Antibody Fv variants against a bacterial DUF1330 domain-containing protein

Target, DUF1330 domain-containing protein: MSVLNFSYAIIKDMDQFQQYVQAAAALMEEAGVEVIARGKFSQTKQGDELMPHIAAVFRYKDLQSLEDFYTSEAYKKIIPLRDAACEMTIQIYDE

Starting Fv, numbered sequentially along each chain: VH: QITLKESGPTLVKPTQTLTLTCTVSGFKVKHSTMHWIRQPPGKALEWLGVIERDGDKDYNAAFMSRLTITKDNSKNQVVLTMNNMDPVDTATYYCARFNILMGALVYWGQGTLVTVSS VL: DIQMTQSPSSLSASVGDRVTITCKASQDISDRLAWYQQKPGKAPKLLIYDADFRLTGVPDRFSGSGYGTDFTFTISSLQPEDIATYFCQQTYETPFTFGQGTKLEIK

The two are predicted to dock like this:
């Protein structure tokens, strides 16, 4: 059963975020992760106001594939860059 | 360090087949989305086609009858083949890597000028 | 195919001037637009992606904006090293077409 990963990034440092995006994209391509959508926060139509952020939606073959990606040694090496660059929220949804 | 380098003939006669090889280092073609672009002297960039990491291809309809893009993952190479060359095909040919999270061509080769002339 | 109409085709400006280049898509492309700089004899270089995101290392005098069909690229204070041809490219759907380019010169 495939899963969707909704990620939201509140940017702290745009230069480091670009470095993170380039590194993460390479790892996601290697892992076969599908990029479904990406967008920039525009406005809140209804509900709690959110800080400006960047959003992306990814699809993984199954939950194990998602867990393997985020716990991989290659991804772990770029977590310090991610955390310096942004405040990341990673959410998992059944599809 | 990421590099892309186009190689092949710089002079081709009309009707001949052009074959260009893009050799990359610093990343694996196996896991990459690779594009070919050309630019006639003094003119706009023209998108030719893409080969996805899984080998799926998409070509510009204007060239698809004579264009083939292939890759060799073991050699870390992408190959452009264009049949029936004509003087109007004189251009600098580039290979480039597409970044899926940015939706843009981030890494480009230096380009190679191919002249089609008798 | 999505046509990208870029204007002006050429532009002459003085150092320190604000320079504006526009790109218009023949259909809605969301924010899937990139801007490239190309200096004579060199490959294009990515400056802006997704309409308004500046690539790491690109000076902050370069900016982009737009959504849908109308896009703008701006150099807030022109420098001598900015002499180049600038191209937009849509990356919404294949073929990923380019604008015809804007040749920027210093007066």
């Amino acid at each position: 059963m495939s899963v969707l990963n909704f990620s939201y990034a509140i940017i702290k440092d745009m230069d480091q975020f670009q470095q993170y995006v380039q590194a993460a994209a390479a790892l996601m391509e290697e892992a076969g992760v599908e990029v479904i959508a990406r967008g920039k926060f525009s406005q809140t139509k209804q509900g709690d106001e959110l800080m400006p952020h960047i959003a992306a939606v990814f699809r993984y073959k199954d939950l194990q594939s998602l867990e393997d990606f985020y716990t991989s040694e290659a991804y772990k090496k770029i977590i310090p860059l991610r955390d310096a660059a942004c405040e990341m929220t990673i959410q998992i949804y059944d599809e | 360090q990421i590099t892309l380098k186009e190689s092949g003939p710089t002079l081709v006669k009309p009707t001949q087949t052009l074959t260009l090889t893009c050799t990359v280092s610093g990343f694996k073609v196996k896991h990459s989305t690779m594009h070919w672009i050309r630019q006639p002297p003094g003119k706009a960039l023209e998108w030719l086609g893409v080969i996805e990491r899984d080998g799926d291809k998409d070509y510009n309809a204007a060239f698809m009858s004579r264009l083939t893009i292939t890759k060799d993952n073991s050699k870390n190479q992408v190959v452009l083949t264009m049949n029936n060359m004509d003087p109007v095909d004189t251009a600098t040919y580039y290979c480039a890597r597409f970044n899926i999270l940015m939706g843009a061509l981030v890494y480009w080769g230096q380009g190679t000028l191919v002249t089609v002339s008798s | 195919d999505i046509q990208m109409t870029q204007s002006p085709s050429s532009l002459s400006a003085s150092v320190g001037d604000r320079v504006t280049i526009t790109c218009k898509a023949s259909q809605d492309i969301s924010d899937r637009l990139a801007w490239y700089q190309q200096k004579p004899g060199k490959a294009p270089k990515l400056l802006i992606y997704d309409a308004d995101f500046r690539l790491t290392g690109v000076p902050d005098r370069f900016s982009g904006s737009g959504y849908g069909t109308d896009f703008t690229f701006t150099i807030s204070s022109l420098q001598p090293e900015d002499i180049a041809t600038y191209f937009c490219q849509q990356t919404y759907e294949t073929p990923f077409t380019f604008g015809q380019g804007t040749k920027l010169e210093i007066k």

No experiments stand behind these structures or binding outcomes; all are predictions.

1. With heavy-chain F98→P, L101→K and Y107→R, the binder is predicted to hold the target far less firmly than the starting design, which remains the reference. Heavy-chain L101 ordinarily sits against target V21, A24, A25, M28, V35 and F58, and the variant cannot be placed reliably. A charge in that nonpolar patch is probably costly, though the other two substitutions may contribute.

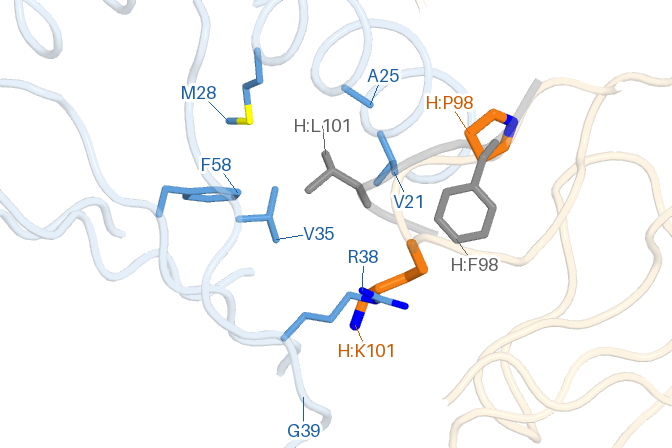
Heavy-chain L101→K and F98→P, overlaid on the reference pose near target V21, V35 and F58, with old side chains gray, new ones orange and target residues blue. Throughout, dashed lines are the polar contacts of just the one model drawn; only those that persist from model to model count as bonds in the text.

2. Light-chain R32→W gives a variant predicted to bind more weakly than the reference. The arginine lies against target R38 and hydrogen-bonds to its backbone, while tryptophan keeps only the packing. That bond appears to be worth the cost of placing two positive charges close together.

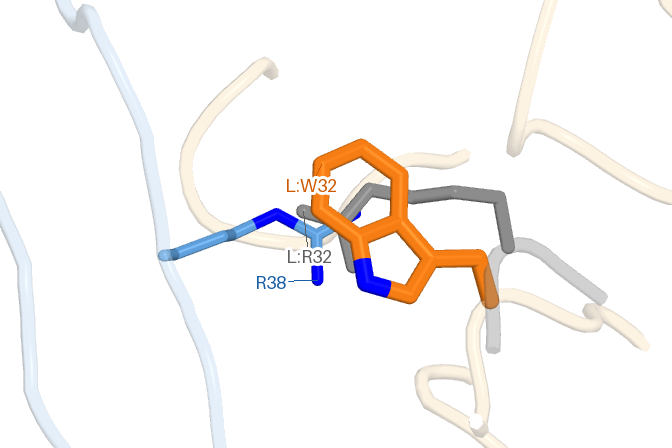
Light-chain R32→W beside target R38.

3. Flag on light-chain R54→K: a predicted affinity gain. Either side chain only grazes target Q18, so the local contacts do not explain it. Elsewhere, heavy-chain R97 gains a salt bridge to target E30 and heavy-chain N99 a hydrogen bond to target E29, while some packing on target E30 and V21 is lost. This variant becomes the reference.

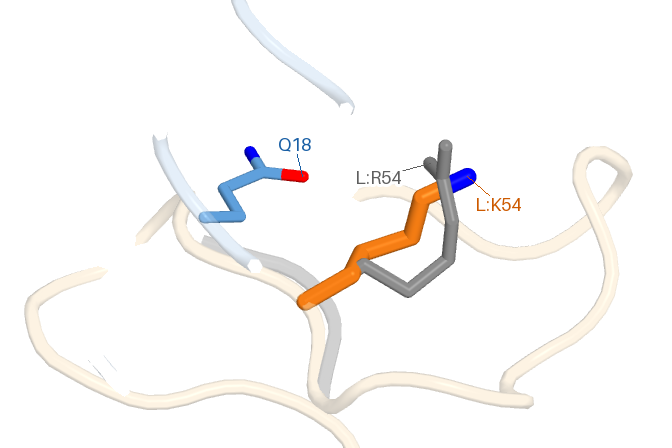
Light-chain R54→K near target Q18, with the previous binder overlaid on the new pose.

4. Consider light-chain F53→R. It greatly hurts predicted binding. Phenylalanine rests against target F17, Q18, K40 and I54. Arginine keeps only the last two contacts and brings a positive charge close to target K40, so repulsion and lost packing are plausible causes.

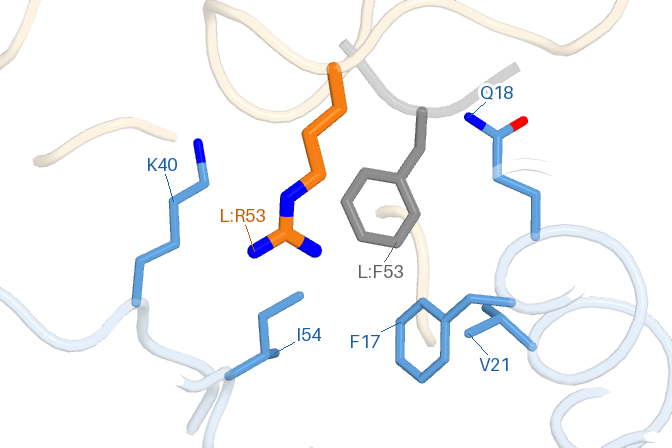
Light-chain F53→R among target F17, Q18, K40 and I54.

5. Relative to the reference, heavy-chain L101→E makes the modelled interaction far weaker. Leucine contacts target A25, V35 and F58, and its backbone hydrogen-bonds to target R38. With glutamate, no dependable binding arrangement emerges. Read alongside variant 1, this suggests that the patch needs a nonpolar partner and accepts neither sign of charge.

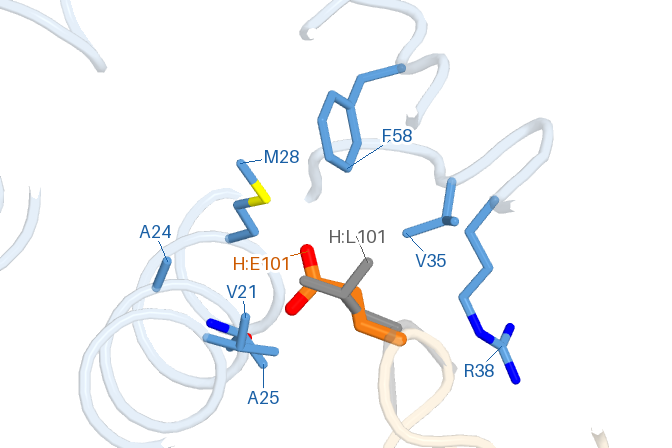
Heavy-chain L101→E, overlaid on the reference pose near target A25, V35, R38 and F58.

6. The computed effect of light-chain D50→Q is strongly unfavorable for binding. Aspartate forms a salt bridge with target R38 and a backbone hydrogen bond with target K40, whereas the variant's position on the target is uncertain. Glutamine is longer and uncharged, so the missing ion pair is the likely cost.

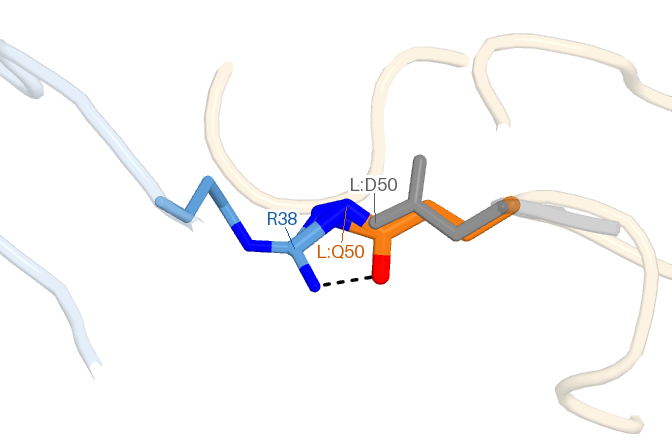
Light-chain D50→Q beside target R38.

7. With heavy-chain R53→Q, the binder is expected to hold the target less firmly. Arginine lies against G32 in a target loop, which the shorter glutamine hardly reaches. Light-chain F53 also loses contact with target F17. Side-chain length may be what matters at this loop.

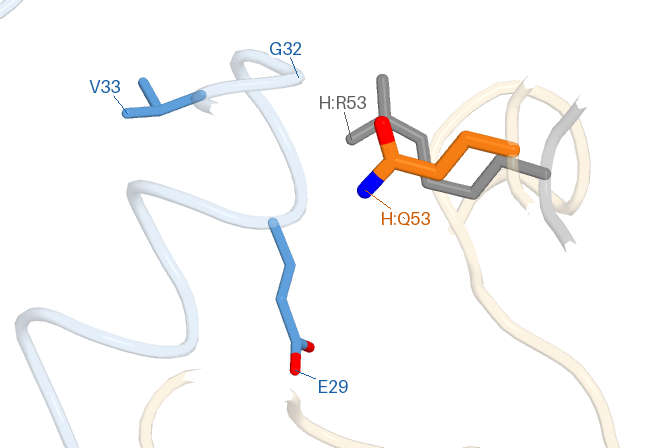
Heavy-chain R53→Q near target E29, G32 and V33.

8. Heavy-chain R97→D gives a variant predicted to bind more strongly than the reference. Salt bridges to target E29 and E30 give way to a negative charge near target E29, so charge pairing does not explain the result. Heavy-chain N99 gains a hydrogen bond to the backbone of target A25, which may partly compensate. This variant becomes the reference.

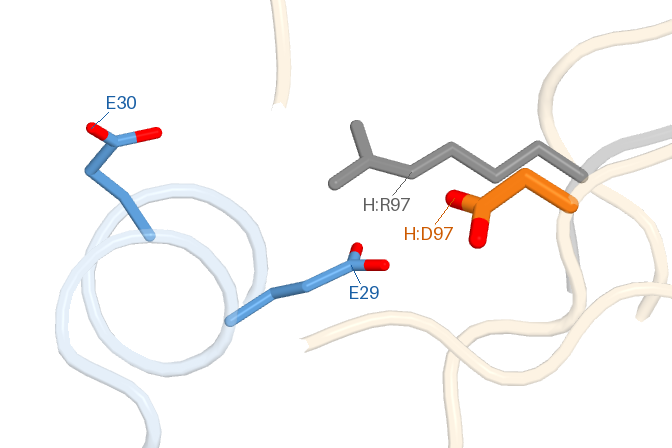
Heavy-chain R97→D near target E29 and E30.

9. Flag on heavy-chain D97→R and N99→L with light-chain F53→L: a predicted affinity gain. The restored arginine again forms a salt bridge with target E29. Heavy-chain position 99 trades hydrogen bonds to target A25 and E29 for nonpolar contact with that alanine, and the backbone of heavy-chain I100 now bonds to target E29. Light-chain L53 retains contact with target K40 but gives up target M14, F17, Q18 and I54. No single substitution can be credited, and all three carry forward in the new reference.

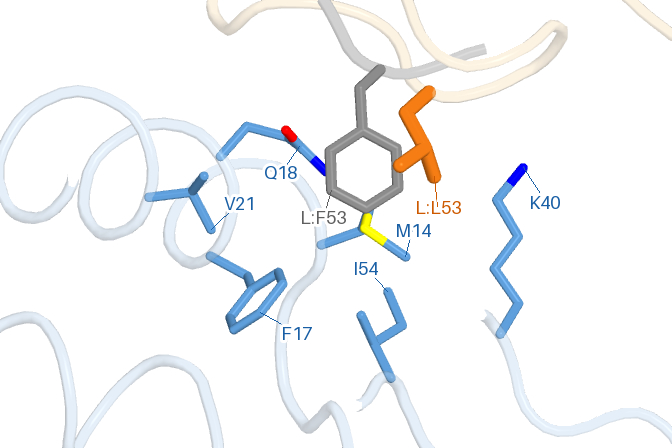
Light-chain F53→L among target M14, F17, Q18, K40 and I54.

10. Consider heavy-chain S32→A with light-chain K54→R and L55→Q. Together they leave predicted binding about the same. The first two positions remain at the fringes of target E29 and Q18, respectively. Light-chain Q55 adds a hydrogen bond to target Q22, while light-chain T56 loses its bonds to the backbone of target D15 and Q19. These changes may cancel, and the reference stands.

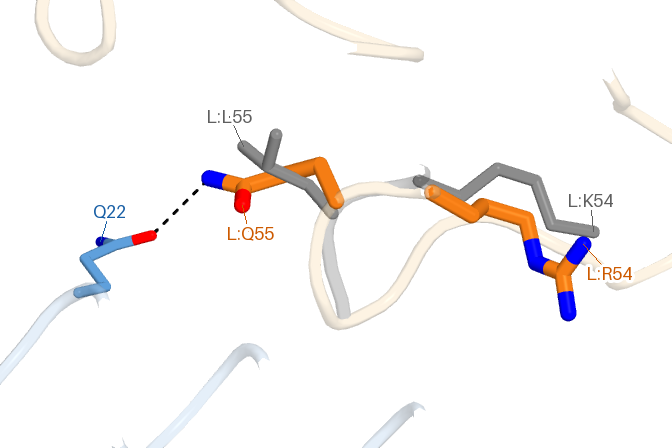
Light-chain L55→Q and K54→R, shown with target Q22.

11. Relative to the current reference, light-chain R32→W makes the modelled interaction far weaker. As in variant 2, the hydrogen bond to the backbone of target R38 disappears. This time the tryptophan also scarcely meets that residue, which may account for the larger penalty.

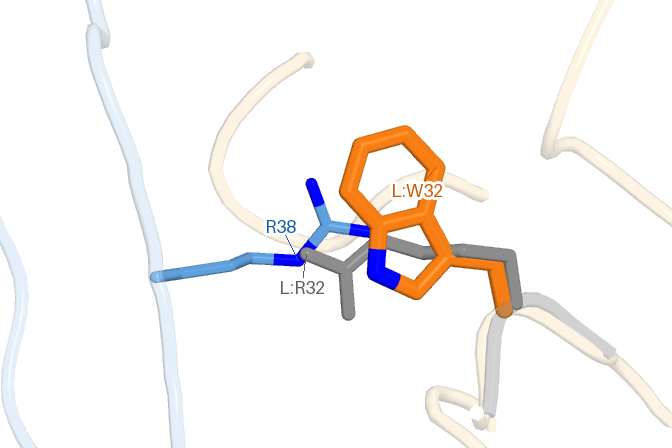
Light-chain R32→W next to target R38.

12. The computed effect of heavy-chain Y107→Q is unfavorable for binding. Tyrosine hydrogen-bonds to target Q22, but glutamine only brushes it, perhaps for lack of reach. Heavy-chain V106 also loses its packing against target Q22, as do heavy-chain R53 and I100 against target E29.

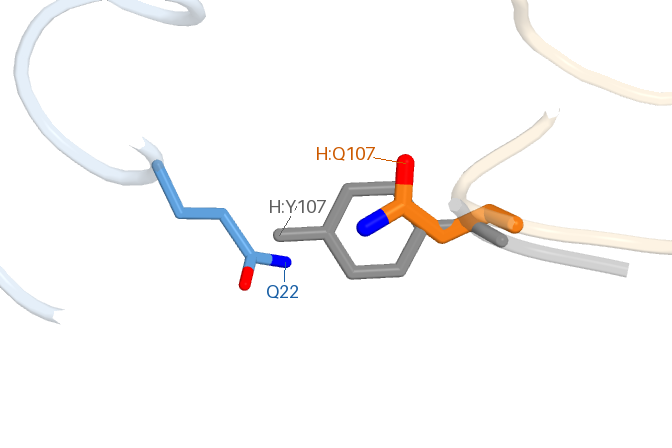
Heavy-chain Y107→Q beside target Q22.

13. With heavy-chain L99→I, I100→H and L101→V, the binder is predicted to hold the target less firmly. The first position shifts from target A25 to E29, and the histidine adds a hydrogen bond to that glutamate, but heavy-chain R97 loses its salt bridge there. Valine meets only target A25 and M28, where leucine spans target V21, A25, V35 and F58. Poorer filling of this patch is a reasonable suspect, although it is not tested alone.

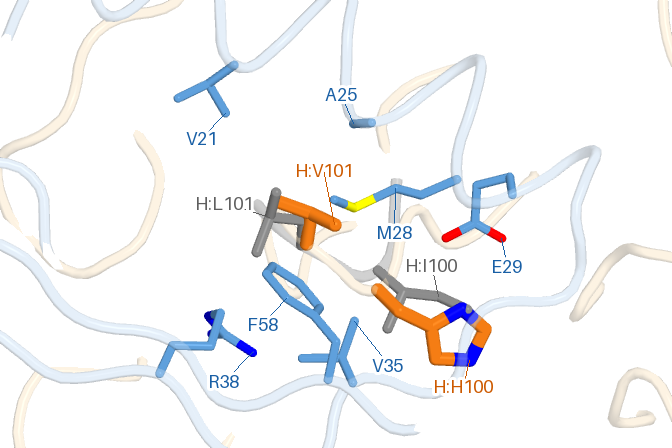
Heavy-chain L101→V and I100→H among target A25, M28, E29, V35 and F58.

14. Heavy-chain S32→G with light-chain R32→K and D52→E gives a variant predicted to bind far more weakly than the reference. Lysine stays against target R38 but lacks arginine's hydrogen bond to its backbone. Glutamate preserves a salt bridge to target K40, yet light-chain D31 loses its own bridge to that residue, and light-chain D50 its backbone bond. Glycine, like serine, makes little contact. Every charge is conserved, which suggests that geometry matters too.

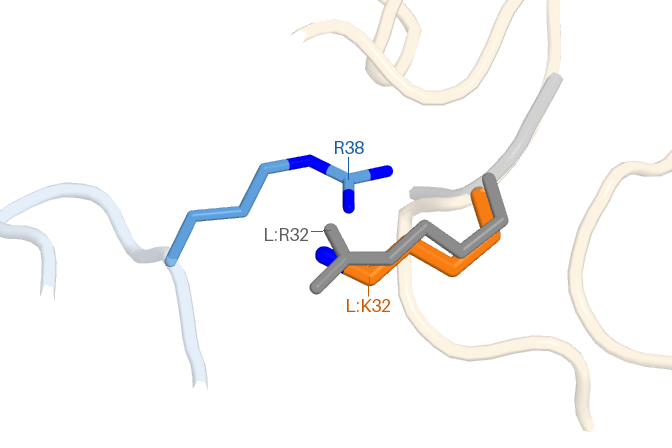
Light-chain R32→K beside target R38.

15. Flag on heavy-chain F98→K and L99→H with light-chain K54→H: a large predicted affinity loss. At heavy-chain position 99, packing against target A25 gives way to glancing contacts, and neighboring heavy-chain I100 loses its backbone hydrogen bonds to target E29 and R38. The other two positions hardly engage the target before or after. The substitutions may together reshape the heavy-chain CDR3 loop.

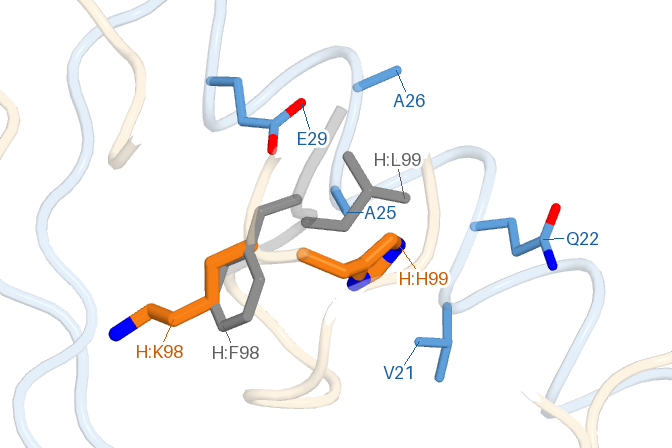
Heavy-chain L99→H and F98→K near target V21, Q22, A25 and E29.

16. Consider heavy-chain R97→L and M102→L with light-chain Y49→L. They greatly hurt predicted binding. The arginine's salt bridge to target E29 goes, as do the tyrosine's hydrogen bond and packing with target Q18. Heavy-chain L102 keeps contact with target Q22 and adds target A25. Heavy-chain F27 gains contacts while light-chain R32 leaves target R38, hinting at a shifted fit. Given variant 8, the lost salt bridge alone is an unconvincing explanation.

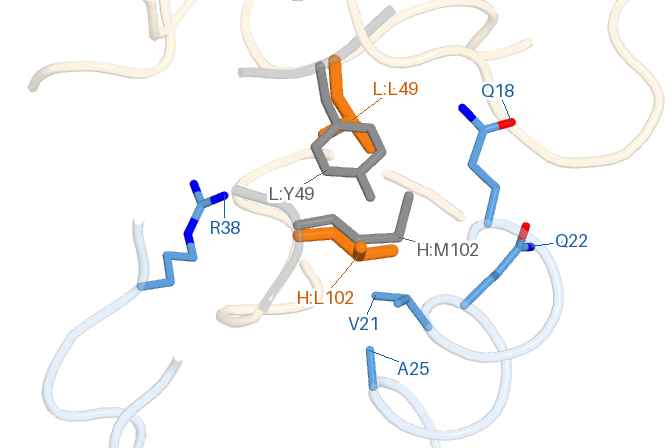
Heavy-chain M102→L and light-chain Y49→L near target Q18, Q22, A25 and R38.

17. Relative to the reference, heavy-chain R97→F with light-chain D31→N and R32→A makes the modelled interaction weaker. In that order, the substitutions remove a salt bridge to target E29, a salt bridge to target K40, and the hydrogen bond and packing with target R38. New contacts from heavy-chain F27 to target A26, E29 and E30 apparently fall short of compensating. The reference is retained.

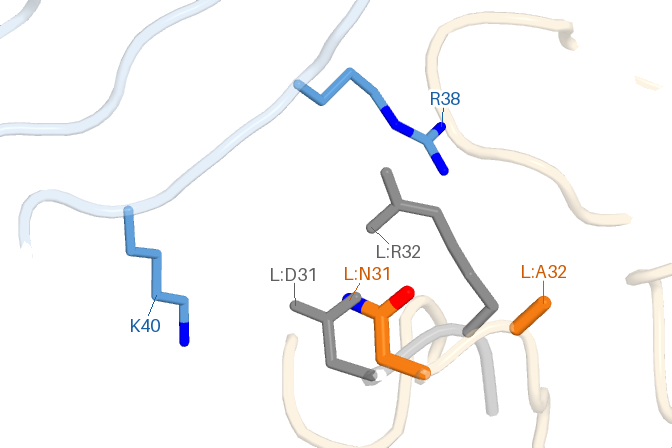
Light-chain R32→A and D31→N near target R38 and K40.

Variant 9 is the best overall and is predicted to bind far better than the start. It carries heavy-chain N99→L and light-chain F53→L and R54→K, with heavy-chain position 97 back at its original arginine.

Final Fv: VH: QITLKESGPTLVKPTQTLTLTCTVSGFKVKHSTMHWIRQPPGKALEWLGVIERDGDKDYNAAFMSRLTITKDNSKNQVVLTMNNMDPVDTATYYCARFLILMGALVYWGQGTLVTVSS VL: DIQMTQSPSSLSASVGDRVTITCKASQDISDRLAWYQQKPGKAPKLLIYDADLKLTGVPDRFSGSGYGTDFTFTISSLQPEDIATYFCQQTYETPFTFGQGTKLEIK

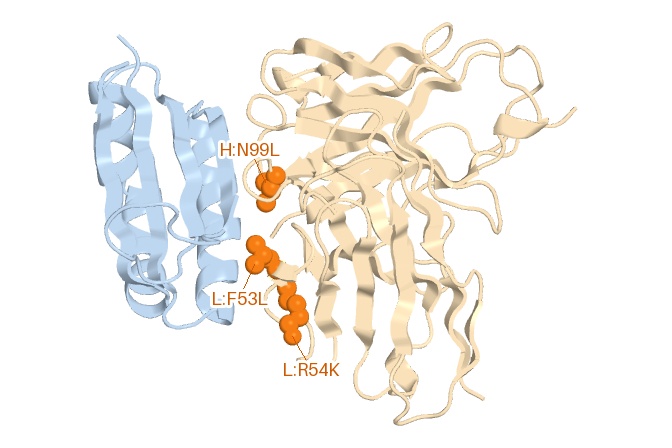
The final complex, with the target pale blue, the binder pale orange and side chains that differ from the start as orange spheres.

The predictions favor a binder that covers the target's nonpolar patch and pairs with the charged residues around it. Heavy-chain position 101 suits leucine, which reaches target V21, A25, V35 and F58. Heavy-chain L99 and I100 extend that packing, and the loop's backbone bonds to target E29 and R38.

Around target R38 and K40, the favored arrangement is aspartate at light-chain positions 31, 50 and 52, with the most direct evidence for position 50, plus light-chain R32 to bond to the target backbone. Heavy-chain Y107 and light-chain Y49 supply hydrogen bonds to target Q22 and Q18, and the long heavy-chain R53 reaches the backbone of target E29 and V33. Heavy-chain R97 pairs with target E29, although aspartate does better in one background. Lysine is preferred to arginine at light-chain position 54 when compared alone, for no clear structural reason.

The predictions argue against charge at heavy-chain position 101, a positive side chain at light-chain position 53 beside target K40, a neutral replacement for light-chain D50, and glutamine in place of heavy-chain R53 or Y107. They also disfavor giving up the hydrogen bond from light-chain R32 to the backbone of target R38.